The binder covered a largely hydrophobic surface of the prophage CP4-57 regulatory protein AlpA from Micromonosporaceae, formed by the N-terminal segment, a strand with its following loop, and the edges of nearby helices.

Target sequence: MTRIPLMAIGEIRGRLGVGETRARVIVKRPGFPEPVWELSTGRVWLADEVEAWIAANRPDVAEPAEGDAGQ

Starting nanobody, numbered sequentially along the chain: QVQLVESGGGLVQAGGSLKVSCAASGRTISNYPMAWFRQAPGKEREFVSGISGDGETGYADSVKGRFTISRDNTKNTVSLQMDSLKPEDTAVYYCAAIRADGGGYVSSLEVAYWGQGTQVTVSS

Co-folded model of the target and the binder:
């Protein structure tokens, strides 16, 4: 089963464990990866670049941060 | 159900050009974002290029300026013109139809259909 090497904001929210409002803030931060492609449904990122950013910036991924997603 | 069949792969010398094509059957792909991915031996499958239903294109940095994606909705095809090929472009190239769901800010992605791949080999 091949993992798709792309993420939209929904996949990023799931990976970070955050709500929509928090995700919007995070993806706009300087240093967050640039999107590789833009669809009518939203921007698309390379999954490897997002995972690298998470590894460097969110070592606490297993623990929810203060988030609008309610945990 | 949609079937995607890639063609146009082959052996080419470094610096050369090659065009791969993806033909869809079963139903039209005009509403699908379409993408090319590639997988080299010992590596994970990586995004190469995409083209949306309305023609918005995206390219991985490693291929920008060398590869050009296009689609022909009357022929139900998507193509990738590859110029200035390098040995590191050697891979199996896969066509994919993307299902993107959600609106505006909130969206999700999956592959609706994968092709079986076409081999591109760039010799030094």
């Amino acid at each position: 089963m091949t993992r798709i090497p792309l993420m939209a904001i929904g996949e990023i929210r799931g990976r970070l464990g955050v709500g929509e409002t928090r995700a919007r803030v995070i993806v706009k931060r300087p240093g967050f990866p640039e999107p590789v492609w833009e669809l009518s449904t939203g921007r698309v990122w390379l999954a490897d670049e997002v995972e690298a950013w998470i590894a460097a910036n969110r070592p606490d991924v297993a623990e929810p941060a203060e988030g609008d997603a309610g945990q | 159900q949609v079937q995607l069949v890639e063609s146009g792969g082959g052996l080419v010398q470094a610096g050369g050009s090659l065009k791969v094509s993806c033909a869809a059957s079963g139903r039209t792909i005009s509403n699908y974002p379409m993408a090319w991915f590639r997988q080299a031996p010992g590596k994970e499958r990586e995004f190469v290029s995409g083209i949306s239903g309305d023609g918005e294109t995206g390219y991985a940095d490693s291929v920008k300026g060398r590869f050009t994606i296009s689609r022909d909705n009357t022929k139900n095809t998507v193509s990738l013109q590859m110029d200035s090929l390098k040995p590191e472009d050697t891979a199996v190239y896969y066509c994919a139809a993307i299902r993107a769901d959600g609106g505006g800010y909130v969206s999700s992605l999956e592959v609706a259909y994968w092709g079986q791949g076409t081999q591109v080999t760039v010799s030094s």

The binder's framework residues Phe37 and Phe47 lay against target Leu6, all three CDR loops met target Trp37, and CDR3 reached across to the helices. All structures and outcomes here came from prediction, with no affinity measured. Each mutant was compared with the parent sequence, the best design up to that point.

## Mutant 1: Ser52 and Thr57

CDR2 received methionine in place of Ser52 and phenylalanine in place of Thr57, both of which had only grazed target Trp37. These replacements lowered predicted affinity, and the starting design was kept. Met52 lay against target Leu6, Val36 and Trp37, and Phe57 against target Pro5 and Leu6. The binder shifted and both framework phenylalanines lost target Leu6, suggesting that the added bulk displaced existing packing.

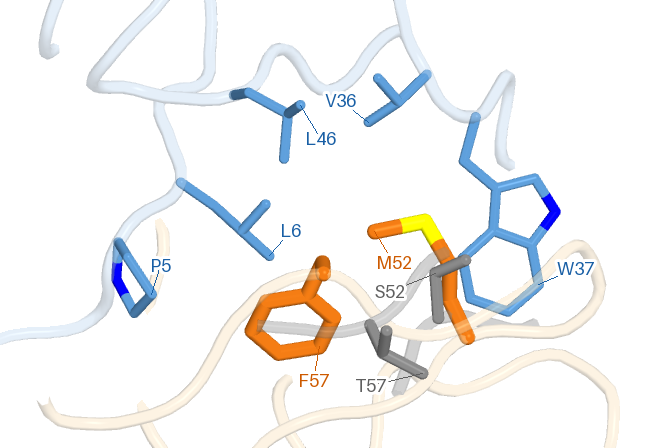
Methionine and phenylalanine in place of Ser52 and Thr57 near target Leu6 and Trp37, with the old binder overlaid on the new pose (old side chains gray, new orange, target blue). Dashes in these pictures mark polar contacts in a single prediction; a bond that most other predictions lack is treated as absent in the text.

## Mutant 2: Ser52

Aspartate went in place of Ser52, which had brushed target Trp37 and Leu39. Following this replacement, the binder was predicted to bind more tightly, and it became the parent sequence. Asp52 touched target Leu39 and hydrogen-bonded to the backbone and side chain of target Ser40, which also gained a bond from binder Asp54. A short carboxylate probably suited the hydrogen-bond donors of this loop.

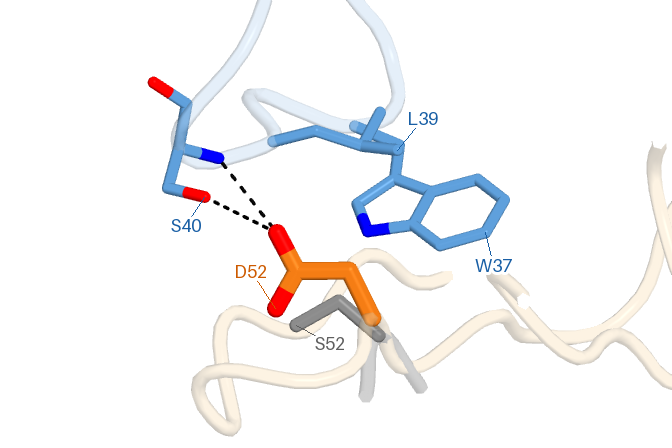
Aspartate in place of Ser52, beside target Trp37, Leu39 and Ser40.

## Mutant 3: Thr57, Ile98 and Gly104

This mutant had glutamine in place of Thr57, proline in place of Ile98 and isoleucine in place of Gly104. Ile98 had rested on target Trp37, while Thr57 and Gly104 had skimmed target Trp37 and Thr41, respectively. The predicted hold was far looser. No reliable complex emerged, so the cause remained open, although proline may have distorted the base of CDR3.

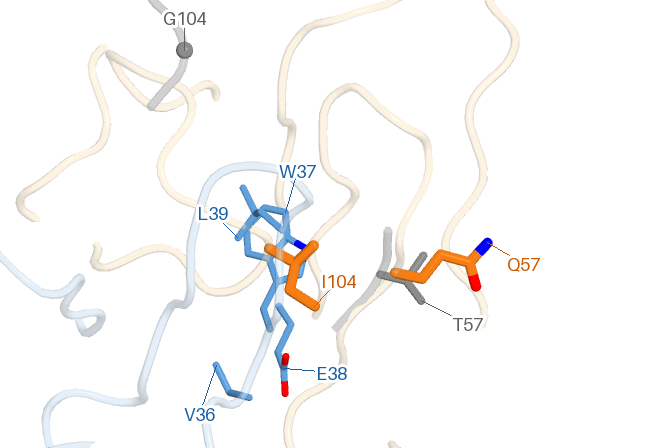
Isoleucine and glutamine in place of Gly104 and Thr57, overlaid on the parent pose with target Val36 to Leu39.

## Mutant 4: Tyr59 and Leu109

Tryptophan went in place of Tyr59, which had grazed target Val36, and isoleucine in place of Leu109, which had nestled among target Ile4, Leu6, Met7, Ala8 and Val44. When these were modeled, the complex was about as stable, and neither was kept. Ile109 preserved the leucine's contacts, as might be expected of a similar aliphatic side chain. Trp59 bonded to target Val36 through backbone atoms only.

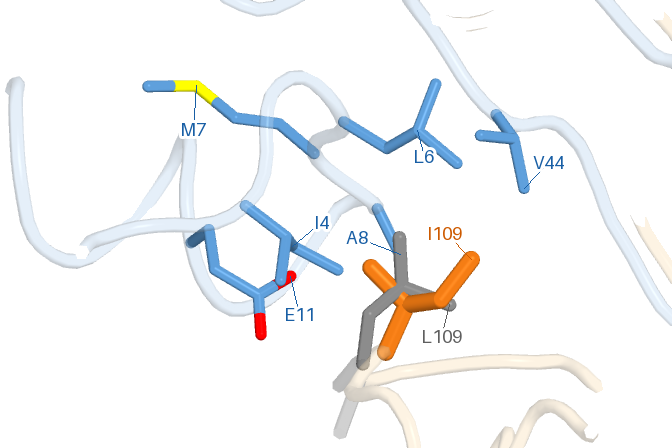
Isoleucine in place of Leu109, among target Ile4, Leu6, Met7 and Ala8.

## Mutant 5: Ser107

CDR3 received aspartate in place of Ser107, whose backbone had bonded to that of target Gly10. This left predicted affinity essentially unchanged, and the parent sequence stayed. Asp107 kept the bond and added a salt bridge to target Arg13, perhaps offset by binder Leu109 losing target Ile4.

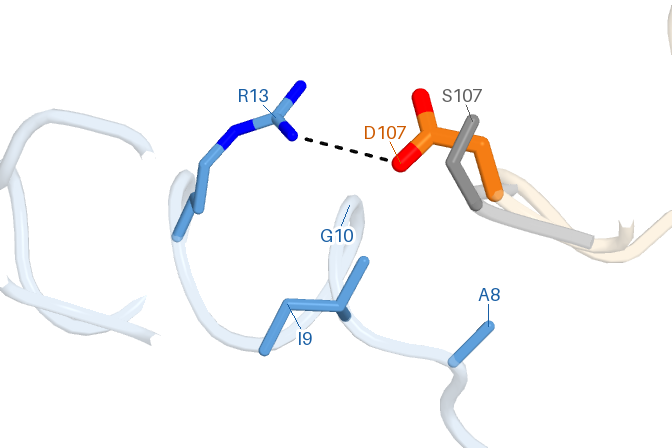
Aspartate in place of Ser107, near target Gly10 and Arg13.

## Mutant 6: Pro33 and Ser107

Aspartate in place of Ser107 was now paired with leucine in place of Pro33, a CDR1 residue lying on target Trp37 and Leu39. Following these replacements, tighter binding was predicted, and both were carried forward. Leu33 covered the same two residues, and Asp107 again paired with target Arg13, despite the like charge of target Glu20 nearby. Since the aspartate alone had changed little, leucine probably made the difference, alone or in combination, perhaps by fitting the hydrophobic patch better.

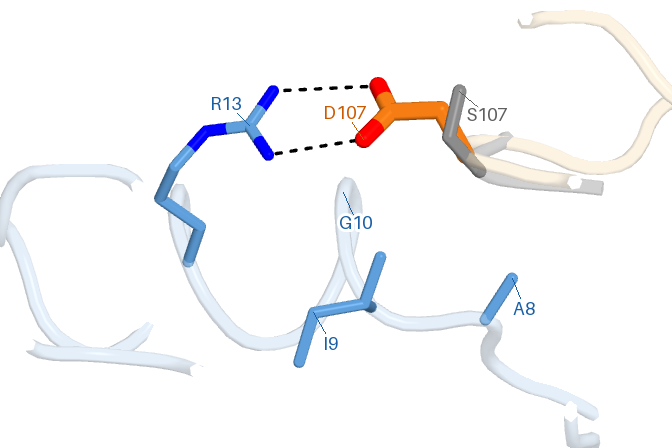
Aspartate in place of Ser107 in the double mutant, near target Gly10 and Arg13.

## Mutant 7: Gly53

Asparagine went in place of Gly53, a CDR2 residue without lasting target contact. The computed hold was neither tighter nor looser, and glycine stayed. Asn53 also made no lasting contact, which likely explained the indifference.

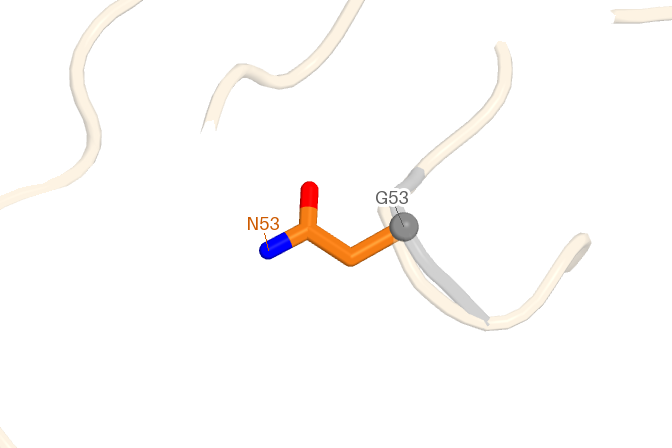
Asparagine in place of Gly53, with no target residue close enough to draw.

## Mutant 8: Asp52, Glu56 and Gly104

The replacements were glutamate in place of Asp52, lysine in place of Glu56 and arginine in place of Gly104. The two acids had contacted target Leu39 and Ser40, and the glycine had brushed target Thr41. When modeled, the complex was destabilized. Glu52 still bonded to target Ser40, but binder residues 54 and 56 lost contact with it, and Arg104 gained nothing. The fit around that serine may have suffered, though no single replacement could be blamed.

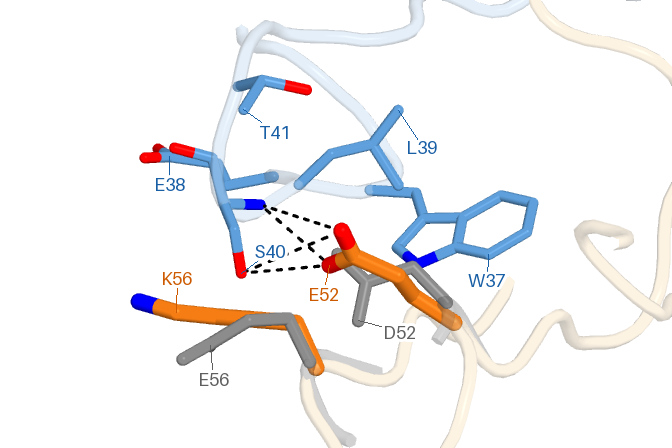
Lysine and glutamate in place of Glu56 and Asp52, along target Trp37 to Thr41.

## Mutant 9: Ser108

Isoleucine went in place of Ser108, which had lightly touched target Ala8 and Glu11 from CDR3. This kept predicted affinity about level, and serine was retained. Ile108 leaned on target Gly10 and Glu11, which probably offered little hydrophobic surface to bury.

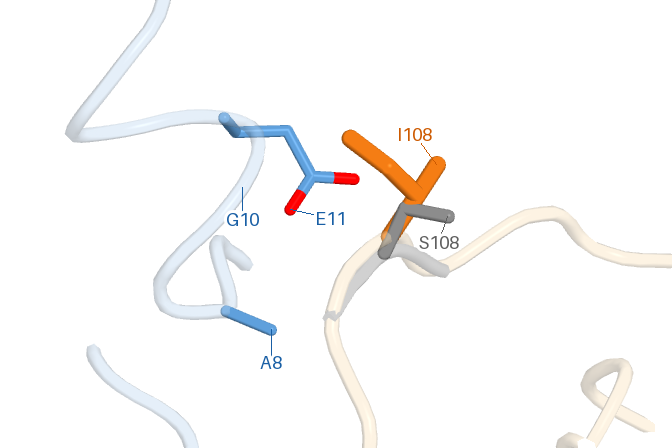
Isoleucine in place of Ser108, beside target Ala8, Gly10 and Glu11.

## Mutant 10: Gly58, Tyr105 and Val111

This mutant carried alanine in place of Gly58, tryptophan in place of Tyr105 and serine in place of Val111. Gly58 had skimmed target Val36 and Trp37, Tyr105 had contacted target Thr41, Gly42 and Arg43, and Val111 had rested on target Ile4. Following these replacements, far weaker binding was expected. Ala58 pressed on target Trp37, Trp105 kept only target Thr41, and Ser111 scarcely reached target Ile4. Binder Asp52 also lost a bond to target Ser40, so the added methyl may have nudged CDR2, though its effect was not isolated.

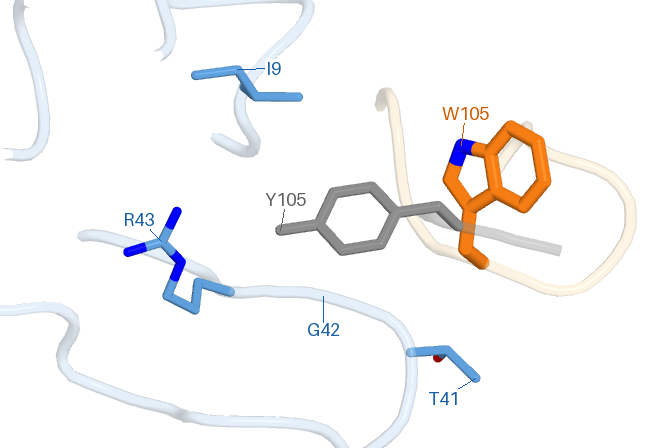
Tryptophan in place of Tyr105, near target Thr41, Gly42 and Arg43.

## Mutant 11: Ser108 and Leu109

Aspartate went in place of the lightly engaged Ser108, and tryptophan in place of Leu109, which had sat against target Leu6, Met7, Ala8 and Val44. The predicted hold became much looser. Asp108 made no lasting contact, while Trp109 lost target Met7 and Ala8 and the backbone bond to target Glu11. The indole was probably too large, although aspartate near that glutamate may also have hurt.

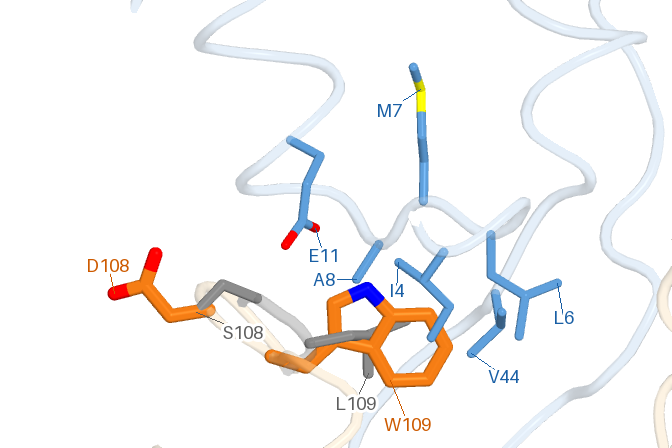
Tryptophan and aspartate in place of Leu109 and Ser108, near target Leu6, Ala8 and Glu11.

## Mutant 12: Glu56 and Gly104

Leucine went in place of Glu56, which had lain on target Leu39 and Ser40, and serine in place of Gly104, which had grazed target Thr41. When these were modeled, the complex was largely unaffected, and neither was kept. Their contacts were unchanged, including the bond from residue 56 to target Trp37, which used the binder's backbone and presumably tolerated different side chains.

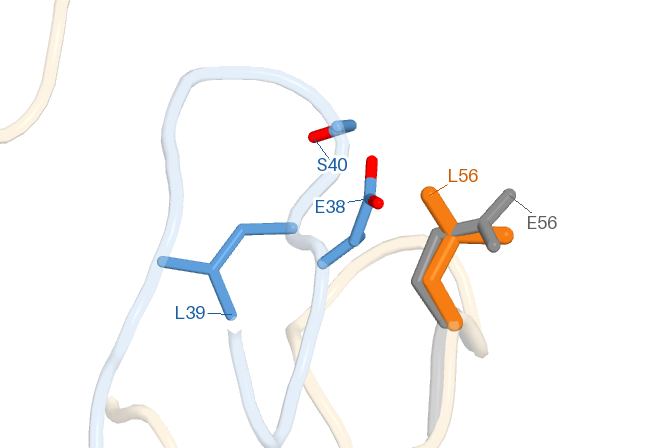
Leucine in place of Glu56, beside target Glu38, Leu39 and Ser40.

## Mutant 13: Gly58

Aspartate went in place of Gly58, where CDR2 skimmed target Val36 and Trp37. This sharply lowered predicted affinity. The binder could not be placed reliably, perhaps because there was little room for a side chain, especially a charged one, against this hydrophobic strand.

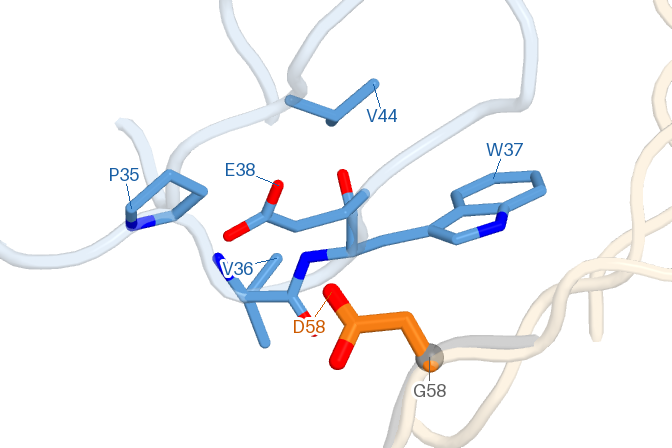
Aspartate in place of Gly58, overlaid on the parent pose near target Val36 and Trp37.

## Mutant 14: Gly50, Glu56 and Leu109

This mutant had asparagine in place of Gly50, methionine in place of Glu56 and phenylalanine in place of Leu109. Gly50 had brushed target Trp37, Glu56 had bonded to it, and Leu109 had fitted against the target's N-terminal segment. Following these replacements, much weaker binding was predicted. No dependable structure resulted, and crowding at binder position 50 or 109 remained a guess.

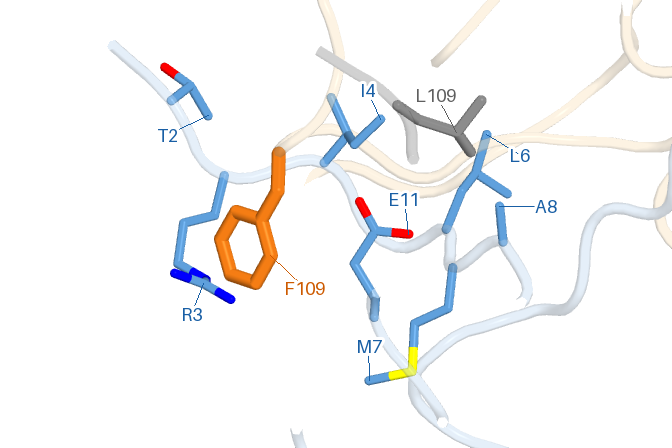
Phenylalanine in place of Leu109, overlaid on the parent pose near target Ile4, Leu6 and Met7.

## Mutant 15: Gly58

Leucine went in place of Gly58, facing target Val36 and Trp37. The computed hold was far looser, with no convincing bound arrangement. Since hydrophobic and charged side chains had fared alike, size was the likelier problem, consistent with the earlier mutant containing Ala58.

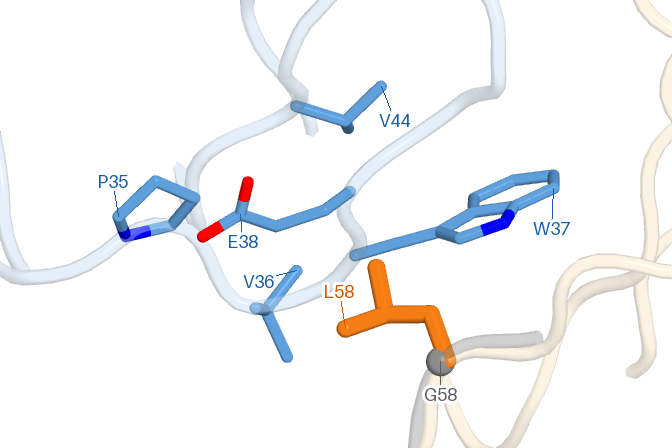
Leucine in place of Gly58, overlaid on the parent pose near target Val36 and Trp37.

## Mutant 16: Glu56, Tyr105 and Val111

The replacements were tryptophan in place of Glu56 and glutamate in place of both Tyr105 and Val111. Glu56 had lain on target Leu39 and Ser40, Tyr105 along target Thr41 to Arg43, and Val111 on target Ile4. When modeled, the complex was stabilized, and all three entered the parent sequence. Trp56 kept the existing contacts, Glu105 formed a salt bridge with target Arg24, and Glu111 largely left target Ile4 to binder Ala112. The charge pair or the broad aromatic ring may have helped, but the contributions were not separated.

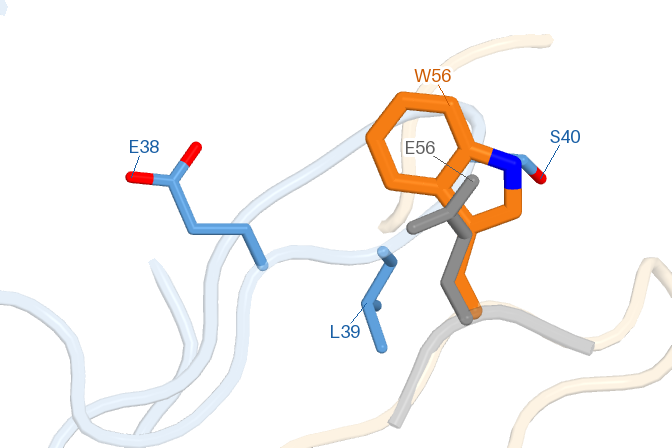
Tryptophan in place of Glu56, beside target Glu38, Leu39 and Ser40.

## Mutant 17: Ile98

Lysine went in place of Ile98, which by now rested on target Ile4. This greatly lowered predicted affinity. Lys98 found no lasting partner, though binder Ser108 and Leu109 gained contacts with target Glu11 and Val44, respectively. A charge was probably a poor substitute for hydrophobic packing here.

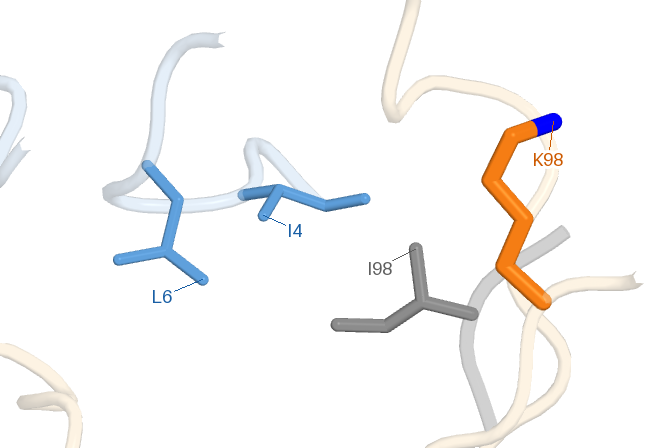
Lysine in place of Ile98, near target Ile4 and Leu6.

## Mutant 18: Asp52

Isoleucine went in place of Asp52, a hydrogen-bond partner of target Ser40. Following this replacement, the binder was expected to bind far less tightly. No trustworthy complex emerged, plausibly because a hydrocarbon side chain could not accept those bonds.

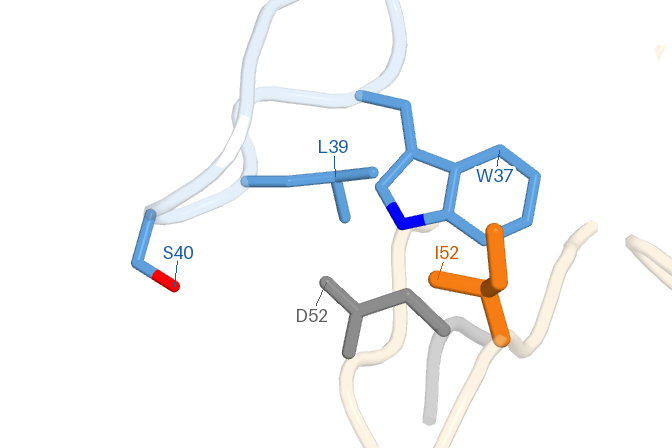
Isoleucine in place of Asp52, near target Trp37, Leu39 and Ser40.

## Mutant 19: Leu109

Glycine went in place of Leu109, which had nestled among target Ile4, Leu6, Met7, Ala8 and Glu11. The predicted hold was much looser, and the binder's placement became uncertain. Removing the side chain probably vacated a hydrophobic site and made CDR3 more flexible.

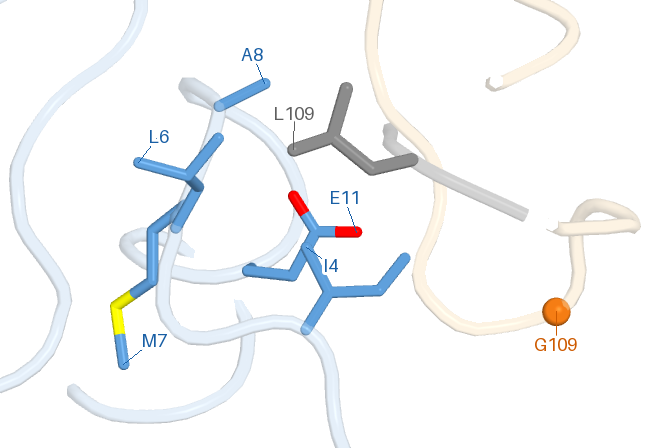
Glycine in place of Leu109, overlaid on the parent pose near target Ile4, Leu6, Met7 and Ala8.

## What the predictions favored

The best design was mutant 16, predicted to bind far better than the start, with a confidently modeled interface. It carried Leu33, Asp52, Trp56, Glu105, Asp107 and Glu111.

Final sequence: QVQLVESGGGLVQAGGSLKVSCAASGRTISNYLMAWFRQAPGKEREFVSGIDGDGWTGYADSVKGRFTISRDNTKNTVSLQMDSLKPEDTAVYYCAAIRADGGGEVDSLEEAYWGQGTQVTVSS

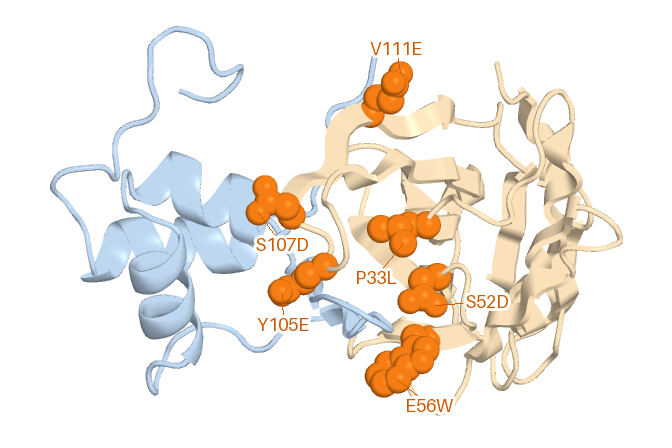
The final complex, with the target pale blue, the binder pale orange and side chains differing from the start as orange spheres.

The predictions favored a hydrophobic center, with binder Leu33 on target Trp37 and Leu39, the unaltered framework Phe37 and Phe47 on target Leu6, and binder Ile98 on target Ile4. Binder position 109 suited a medium aliphatic side chain, leucine or isoleucine. Around this center, the clearest polar preference was aspartate at binder position 52, facing target Ser40. Binder Glu105 and Asp107 paired with target Arg24 and Arg13, but like Trp56 they appeared in improved designs only alongside other replacements.

The predictions argued against adding a side chain at binder position 58, putting a hydrophobic residue at 52, lysine at 98 or glycine at 109. Aromatic residues at 109 also looked unfavorable, although they were tried only in combinations.